# Review of a minibinder against a halobacterial helix-turn-helix transcriptional regulator

Target, the regulator from Halobacteria or possibly one domain of it: MQWLQSGRRRDLCVVLASAGELRGQQLKSQLESRYETRLEPRSFYDSLSALVEAGLVEKRTEGVHDVYVLTDDGEKRLREHYEWVRNCLEEGS

Starting binder, 86 residues: SLKKEFKEILKKRIKELKKKKVYISEDEFKDWGADKLDELMEKRGIKKLSSKDEEKFAKMIAKAAKEYEEYVKKEEEEEEEEEEEN

Here is the predicted structure of the unmutated complex.
Amino acid sequence: MQWLQSGRRRDLCVVLASAGELRGQQLKSQLESRYETRLEPRSFYDSLSALVEAGLVEKRTEGVHDVYVLTDDGEKRLREHYEWVRNCLEEGS
Amino acid sequence: SLKKEFKEILKKRIKELKKKKVYISEDEFKDWGADKLDELMEKRGIKKLSSKDEEKFAKMIAKAAKEYEEYVKKEEEEEEEEEEEN
Repeated sequence: MQWLQSGRRRDLCVVLASAGELRGQQLKSQLESRYETRLEPRSFYDSLSALVEAGLVEKRTEGVHDVYVLTDDGEKRLREHYEWVRNCLEEGS
Repeated sequence: SLKKEFKEILKKRIKELKKKKVYISEDEFKDWGADKLDELMEKRGIKKLSSKDEEKFAKMIAKAAKEYEEYVKKEEEEEEEEEEEN
């Protein structure tokens, strides 16, 4: 269950859904700011790579830079998760 | 030249990572390389590269990143073999 393996992967998708597309270091920096801590670089890039391999994030080349963008499937899964959370909170209250 | 200087920067980075035994991913190496190229261009007052030059630098970065990743994979395999021998 690659989608459910870590909250970091979910948060990566959230940031990309908000930003549109980002370079890897920009994405890492935004997560570090959100978590108020430094992320281990290899662990961060492993998480990003897993999303690309799962088809939830697309890596595009723009000149010498790679940029990352949420795929249609990634957005669909993120929205399904959001709906599940929202329904649980509304039904629980 | 920019190309020669950048090639030496990539080689130096690989040597530093090997010496310190700090292993980073291939994608991280590529992102670092692209950012370093931007930095070097800024120092030289170069605002843009031709599409042809961009392709050449992108290939240079990708080649260096792949060579580094092959080194990392080889080191990981040797570490696993040593653990199994005990």

The site combined target helices (Gly24, Gln25, Pro41, Arg42, Tyr45), strands (Lys59, Thr61, His65, Asp66, Tyr68) and loops (Arg23, Gly63, Val64). The starting binder met it mainly through helix 2, with further contacts from helix 3. All structures and effects on binding described here were computed, and none was measured in an experiment.

1. Lys30His replaced a lysine on binder helix 2 that only grazed target Asp66. With this edit, the predicted association with the target seemed to hold. His30 brushed target Val64 and Asp66, so one marginal contact had apparently been traded for others. The starting design remained the running best.

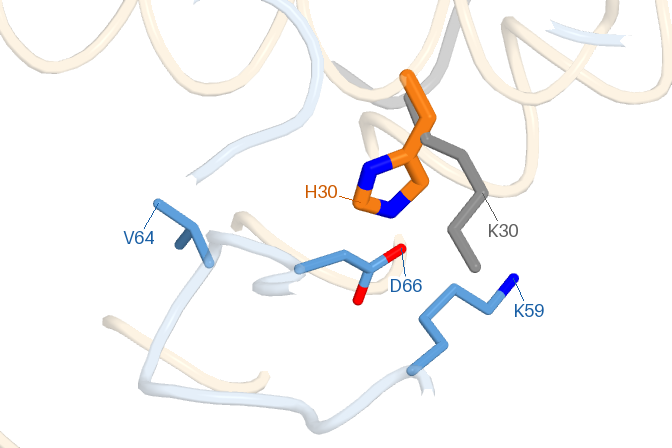
Lys30His near target Lys59, Val64 and Asp66, with the old side chain gray, the new one orange and target residues blue. Here and below, any dashes link polar atoms that lie close in one sampled model; the text goes by what most predictions agree on, which may be fewer bonds.

2. Tyr23Leu changed a binder loop residue in faint contact with target Arg42. Per the model, it probably did not alter affinity, and it was not kept. Leu23 made a backbone hydrogen bond to Arg42. Such a bond needs no aromatic ring, which may be why the exchange was tolerated.

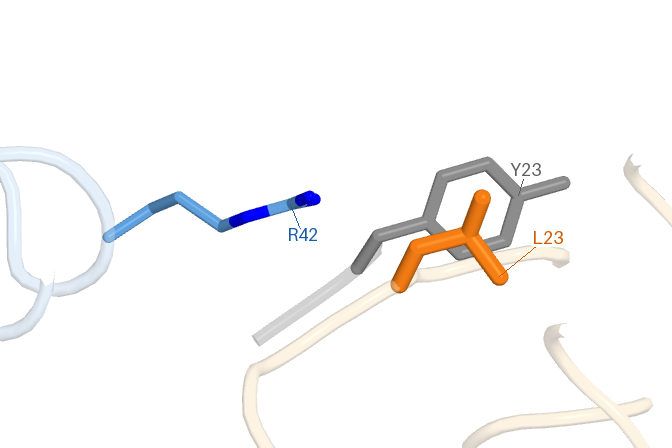
Tyr23Leu beside target Arg42.

3. Ala34Gln put a longer, polar side chain on helix 2, where alanine rested against target Val64 and His65. In summary, the prediction was a large setback, and the edit was dropped. The mutant could not be placed reliably on the target. Most likely, the helix lay too close to the target here to admit glutamine.

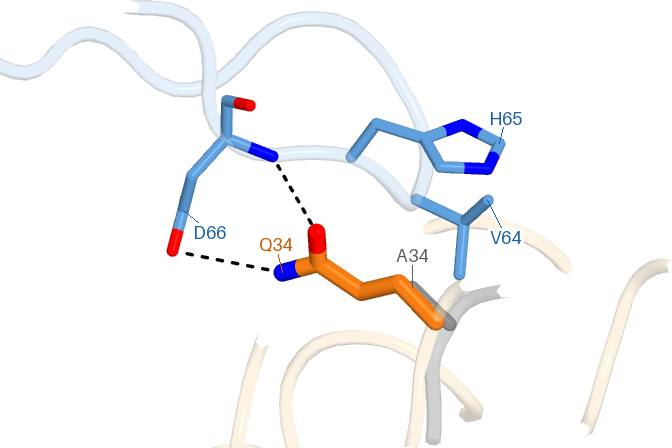
Ala34Gln with target Val64, His65 and Asp66.

4. Asp31Tyr/Asp38Lys replaced two acids on helix 2. Asp31 lay against target Tyr45 and hydrogen-bonded to it, close to the like charge of target Asp66. Asp38 formed a salt bridge with target Arg23, and both packed against and hydrogen-bonded to target His65. With these edits, the modelled association seemed to deteriorate sharply, and neither was kept. No dependable binding pose emerged. Lysine might have been repelled by Arg23 and tyrosine might have crowded Tyr45, but the two effects could not be separated.

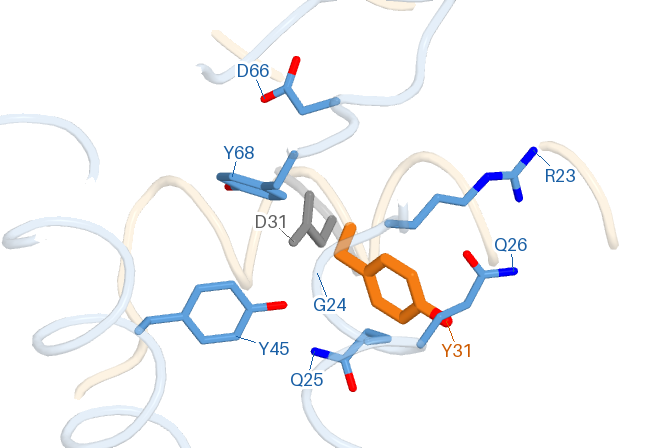
Asp31Tyr, with the mutant overlaid on the earlier design's pose, among target residues including Arg23, Gln25, Tyr45 and Asp66.

5. Asp31Val changed only the aspartate that hydrogen-bonded to target Tyr45 and sat near target Asp66. Per the model, it probably lowered affinity greatly, and it was discarded. The position of the binder became uncertain. Valine has no side-chain group to accept a hydrogen bond and suits helices poorly, and these costs plausibly outweighed any relief from repulsion by Asp66.

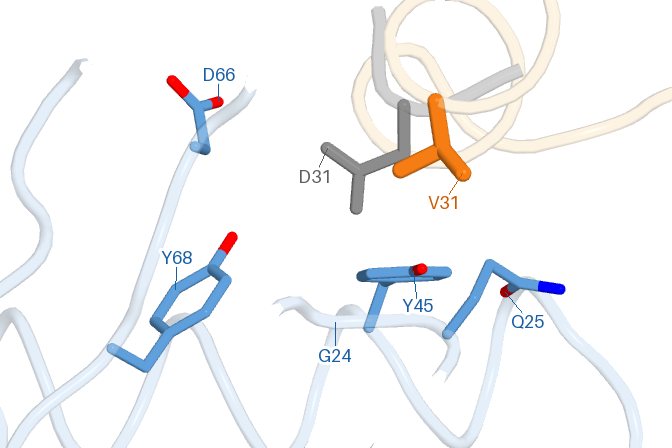
Asp31Val with target Gly24, Gln25, Tyr45, Asp66 and Tyr68.

6. Ala34Thr modestly enlarged the alanine that lay against target Val64 and His65. The predicted result was a severe setback, leaving the running best unchanged. The model found no convincing arrangement of the complex. Threonine is shorter than glutamine but branches next to the backbone, so the two results together suggested room for little more than a methyl group.

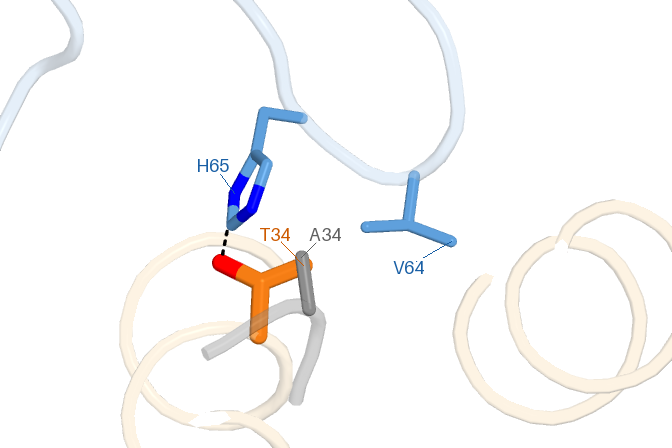
Ala34Thr beside target Val64 and His65.

7. Phe57Leu trimmed a helix 3 residue that just reached target Val64. With leucine there, the computed association seemed to hold, and the edit was not adopted. Leu57 touched Val64 just as lightly, while binder Glu54 came to rest against target Gly63. The aromatic ring appeared to contribute little to the interface.

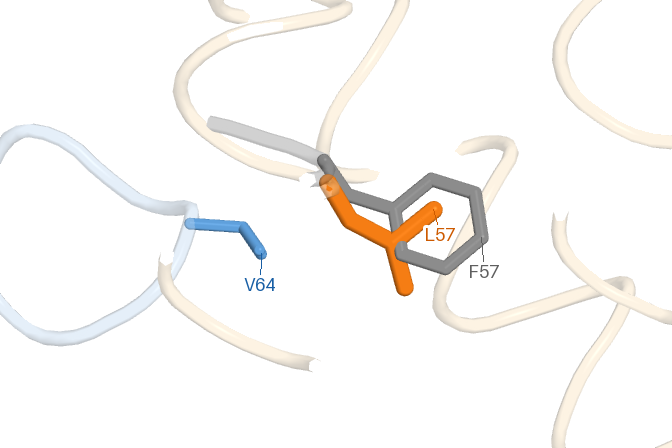
Phe57Leu beside target Val64.

8. Glu28Ile replaced a helix 2 glutamate that leaned on target Pro41 and Tyr45. Per the model, affinity probably fell a long way, so glutamate stayed. There was no trustworthy pose from which to read new contacts. Although isoleucine is more hydrophobic, its short, branched shape may have been unable to lie along those rings as the flexible glutamate did.

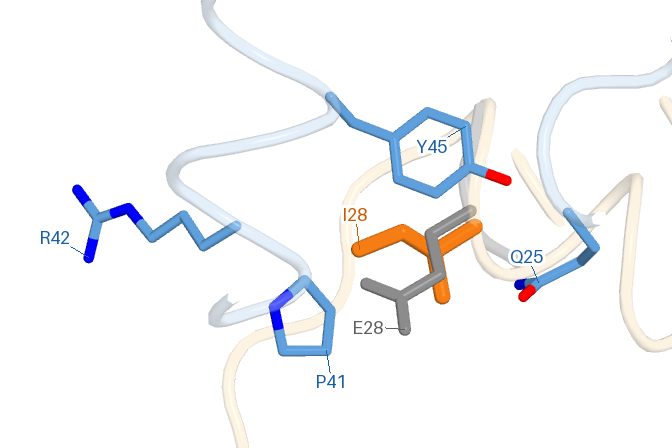
Glu28Ile with target Gln25, Pro41, Arg42 and Tyr45.

9. Lys30Arg kept the positive charge of the helix 2 lysine that skimmed target Asp66. The prediction amounted to an improvement, and this mutant became the running best. Arg30 formed a salt bridge with Asp66, and binder Glu54 settled against target Gly63. Arginine's longer reach and broad guanidinium group probably engaged the carboxylate better than lysine or histidine had. The Glu54 contact had also appeared with the neutral Phe57Leu, making the salt bridge the likelier cause.

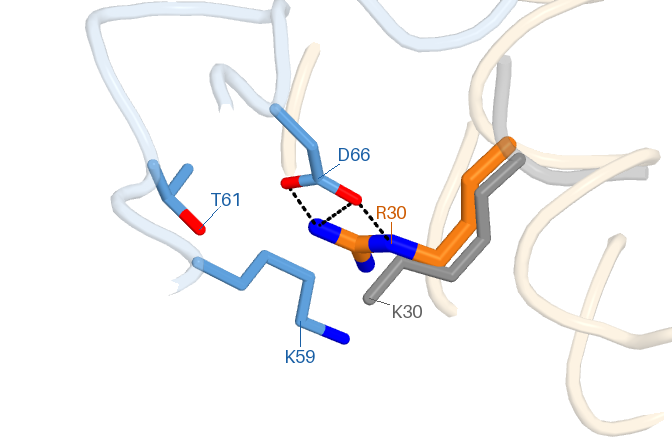
Lys30Arg with target Lys59, Thr61 and Asp66.

10. Asp35Asn removed the charge from a helix 2 residue at the fringe of target Arg23, Gln25 and His65. With it, the predicted association seemed to improve, and it joined Lys30Arg in the running best. Asn35 kept light contact with Gln25 and His65 and no longer reached Arg23. These contacts did not explain the gain.

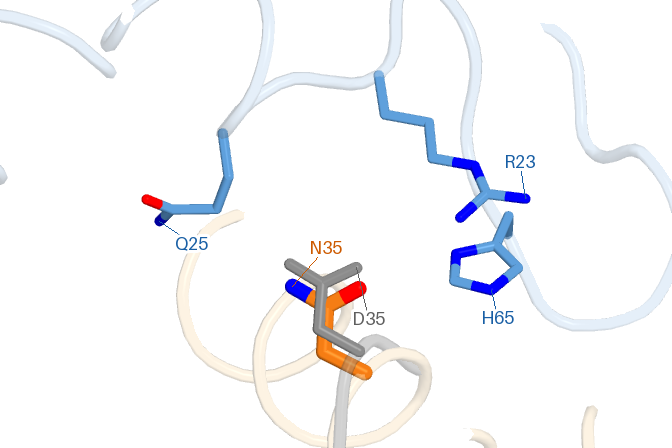
Asp35Asn with target Arg23, Gln25 and His65.

11. Ile9Val/Val22Tyr altered binder helix 1 and the following loop, at residues that had no consistent contact with the target. Per the model, the pair probably left affinity as it was, and it was not carried forward. Neither new side chain engaged the target steadily, as might be expected of positions outside the binding face.

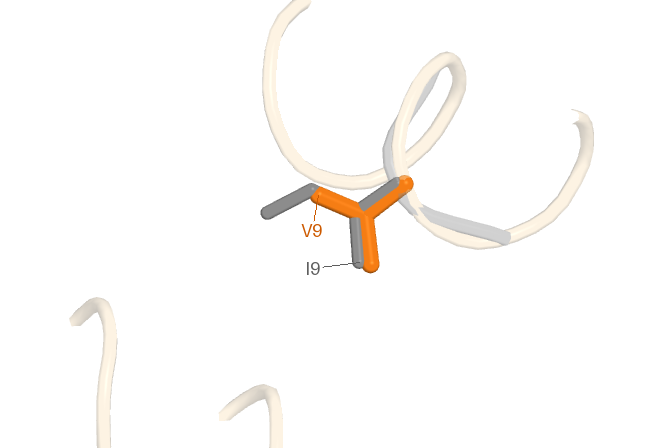
Ile9Val, with no target residue near enough to be drawn.

12. Leu37Val shortened a helix 2 side chain that sat against target Val64. In sum, the model predicted a neutral change, and leucine stayed. Val37 still packed against Val64, suggesting that either aliphatic side chain could supply this hydrophobic contact.

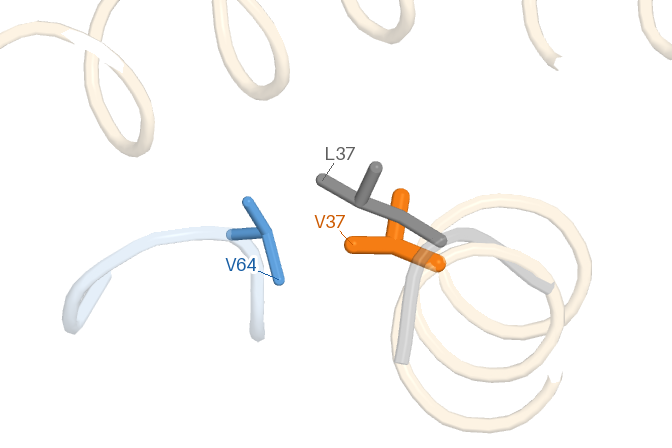
Leu37Val beside target Val64.

13. Asn35Glu returned a negative charge to the position where asparagine lightly touched target Gln25 and His65. With glutamate, the modelled association seemed to hold, and the running best kept asparagine. Glu35 brushed target Arg23 and His65, and binder Arg30 gained a hydrogen bond to target Thr61. Since this acid did about as well as the amide, loss of charge alone was an unlikely explanation for the earlier gain from Asp35Asn.

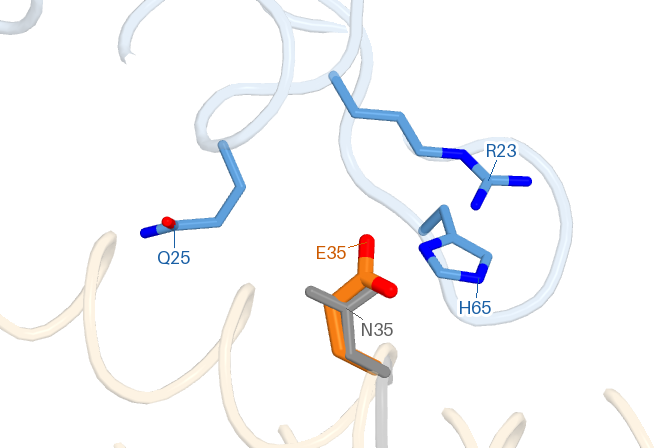
Asn35Glu with target Arg23, Gln25 and His65.

14. Phe57Glu/Glu76Lys changed two residues on helix 3. Phe57 grazed target Val64, while Glu76, paired with target Arg42 in the starting design, had no steady partner in the running best. Per the model, the edits probably did not alter affinity, and both were left behind. Glu57 still grazed Val64, and Lys76 found no lasting contact. Tolerance of such large chemical changes suggested that both positions were peripheral.

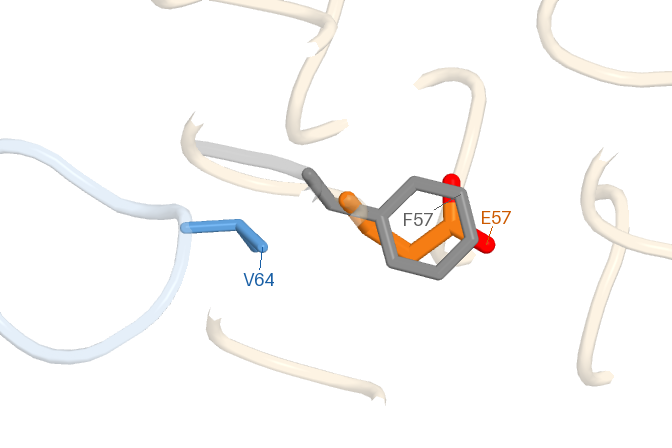
Phe57Glu beside target Val64.

15. Asp31Val/Ala58Met replaced the aspartate bonded to target Tyr45 and enlarged a helix 3 alanine that rested on target Val64. The computed outcome was a major setback, and the pair was rejected. The mutant had no well-defined placement. Asp31Val alone had done similar damage to the starting design and could account for this result, so the effect of methionine remained unknown.

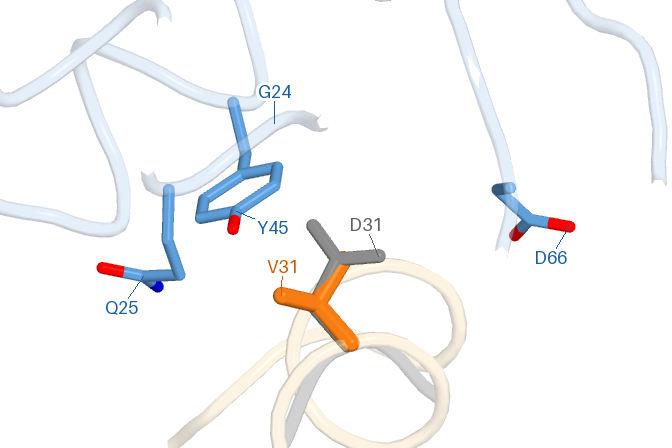
Asp31Val, with the mutant overlaid on the earlier design's pose, near target Gly24, Gln25, Tyr45 and Asp66.

16. Glu28Met/Ala34Leu put two hydrophobic side chains on helix 2, where Glu28 now leaned on target Tyr45 and Ala34 on target Val64 and His65. With both, the predicted association seemed to deteriorate badly, and the running best stood. The model could not dock the mutant with confidence. Crowding by leucine would fit the glutamine and threonine results at position 34, although methionine may also have contributed.

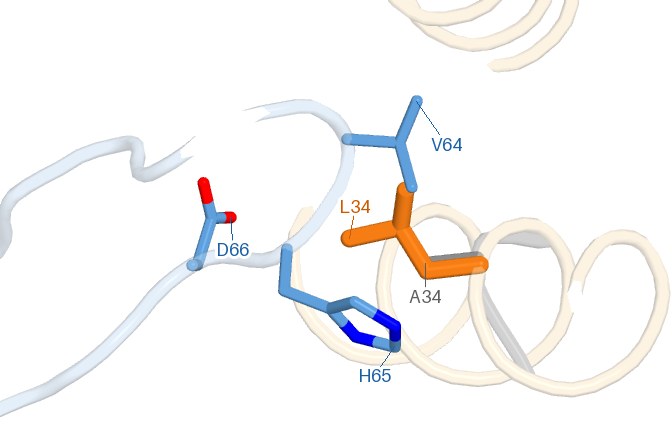
Ala34Leu, with the mutant overlaid on the earlier design's pose, near target Val64, His65 and Asp66.

17. Ile24Gly/Ala58Leu removed a binder loop side chain with no regular target contact and enlarged the helix 3 alanine against target Val64. Per the model, the pair probably boosted affinity, and it became the running best. Leu58 packed against target Thr61 as well as Val64, binder Gly24 just reached target Arg42, and binder Glu54 lost its contact with target Gly63. Leucine may have covered more of the target surface, and glycine may have let the loop adjust, but neither edit was tested alone.

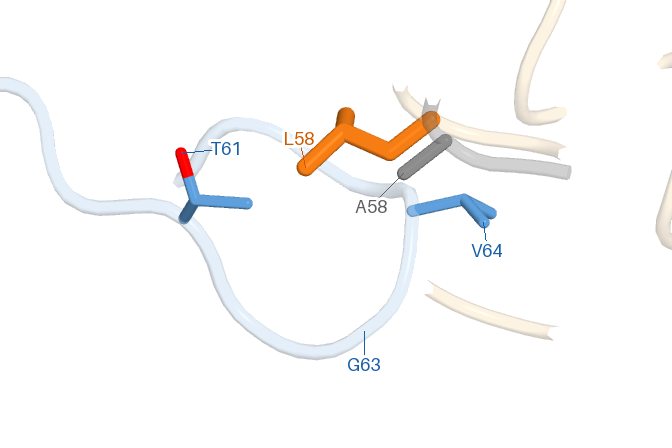
Ala58Leu with target Thr61, Gly63 and Val64.

The best design overall carried Ile24Gly/Lys30Arg/Asp35Asn/Ala58Leu. It was predicted to bind far better than the starting design, with a confidently modelled interface.

Final binder: SLKKEFKEILKKRIKELKKKKVYGSEDEFRDWGANKLDELMEKRGIKKLSSKDEEKFLKMIAKAAKEYEEYVKKEEEEEEEEEEEN

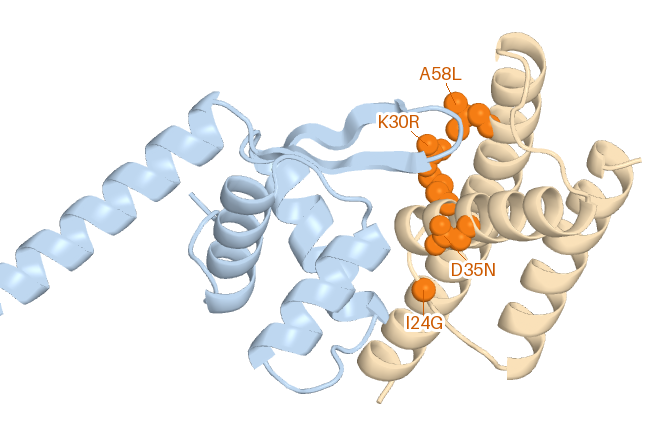
The whole final complex, with the target pale blue, the binder pale orange and the side chains that differ from the start as orange spheres.

The predictions favored a binder whose helix 2 fitted closely against target Tyr45, Val64 and His65. The clearest preferences were for a very small side chain at binder position 34, where glutamine and threonine each fared far worse than alanine, and for Asp31, which hydrogen-bonded to Tyr45. Glu28, also against Tyr45, was strongly preferred to isoleucine. Binder Asp27 and Asp38 formed salt bridges with target Lys59 and Arg23 respectively, although Asp27 was never edited and Asp38 never alone.

Around that core, the predictions favored arginine at binder position 30 to pair with target Asp66, asparagine or glutamate over aspartate at 35, and leucine or valine at 37 against target Val64. Leu58, spanning target Thr61 and Val64, was favored in combination with Gly24 in the binder loop. Binder positions 9, 22, 23, 57 and 76 tolerated the edits tried, even though Tyr23 and Glu76 both bonded to target Arg42 in the final model. The changes to avoid, on these predictions, were added bulk at position 34 and hydrophobic replacements for the acids at 28 and 31.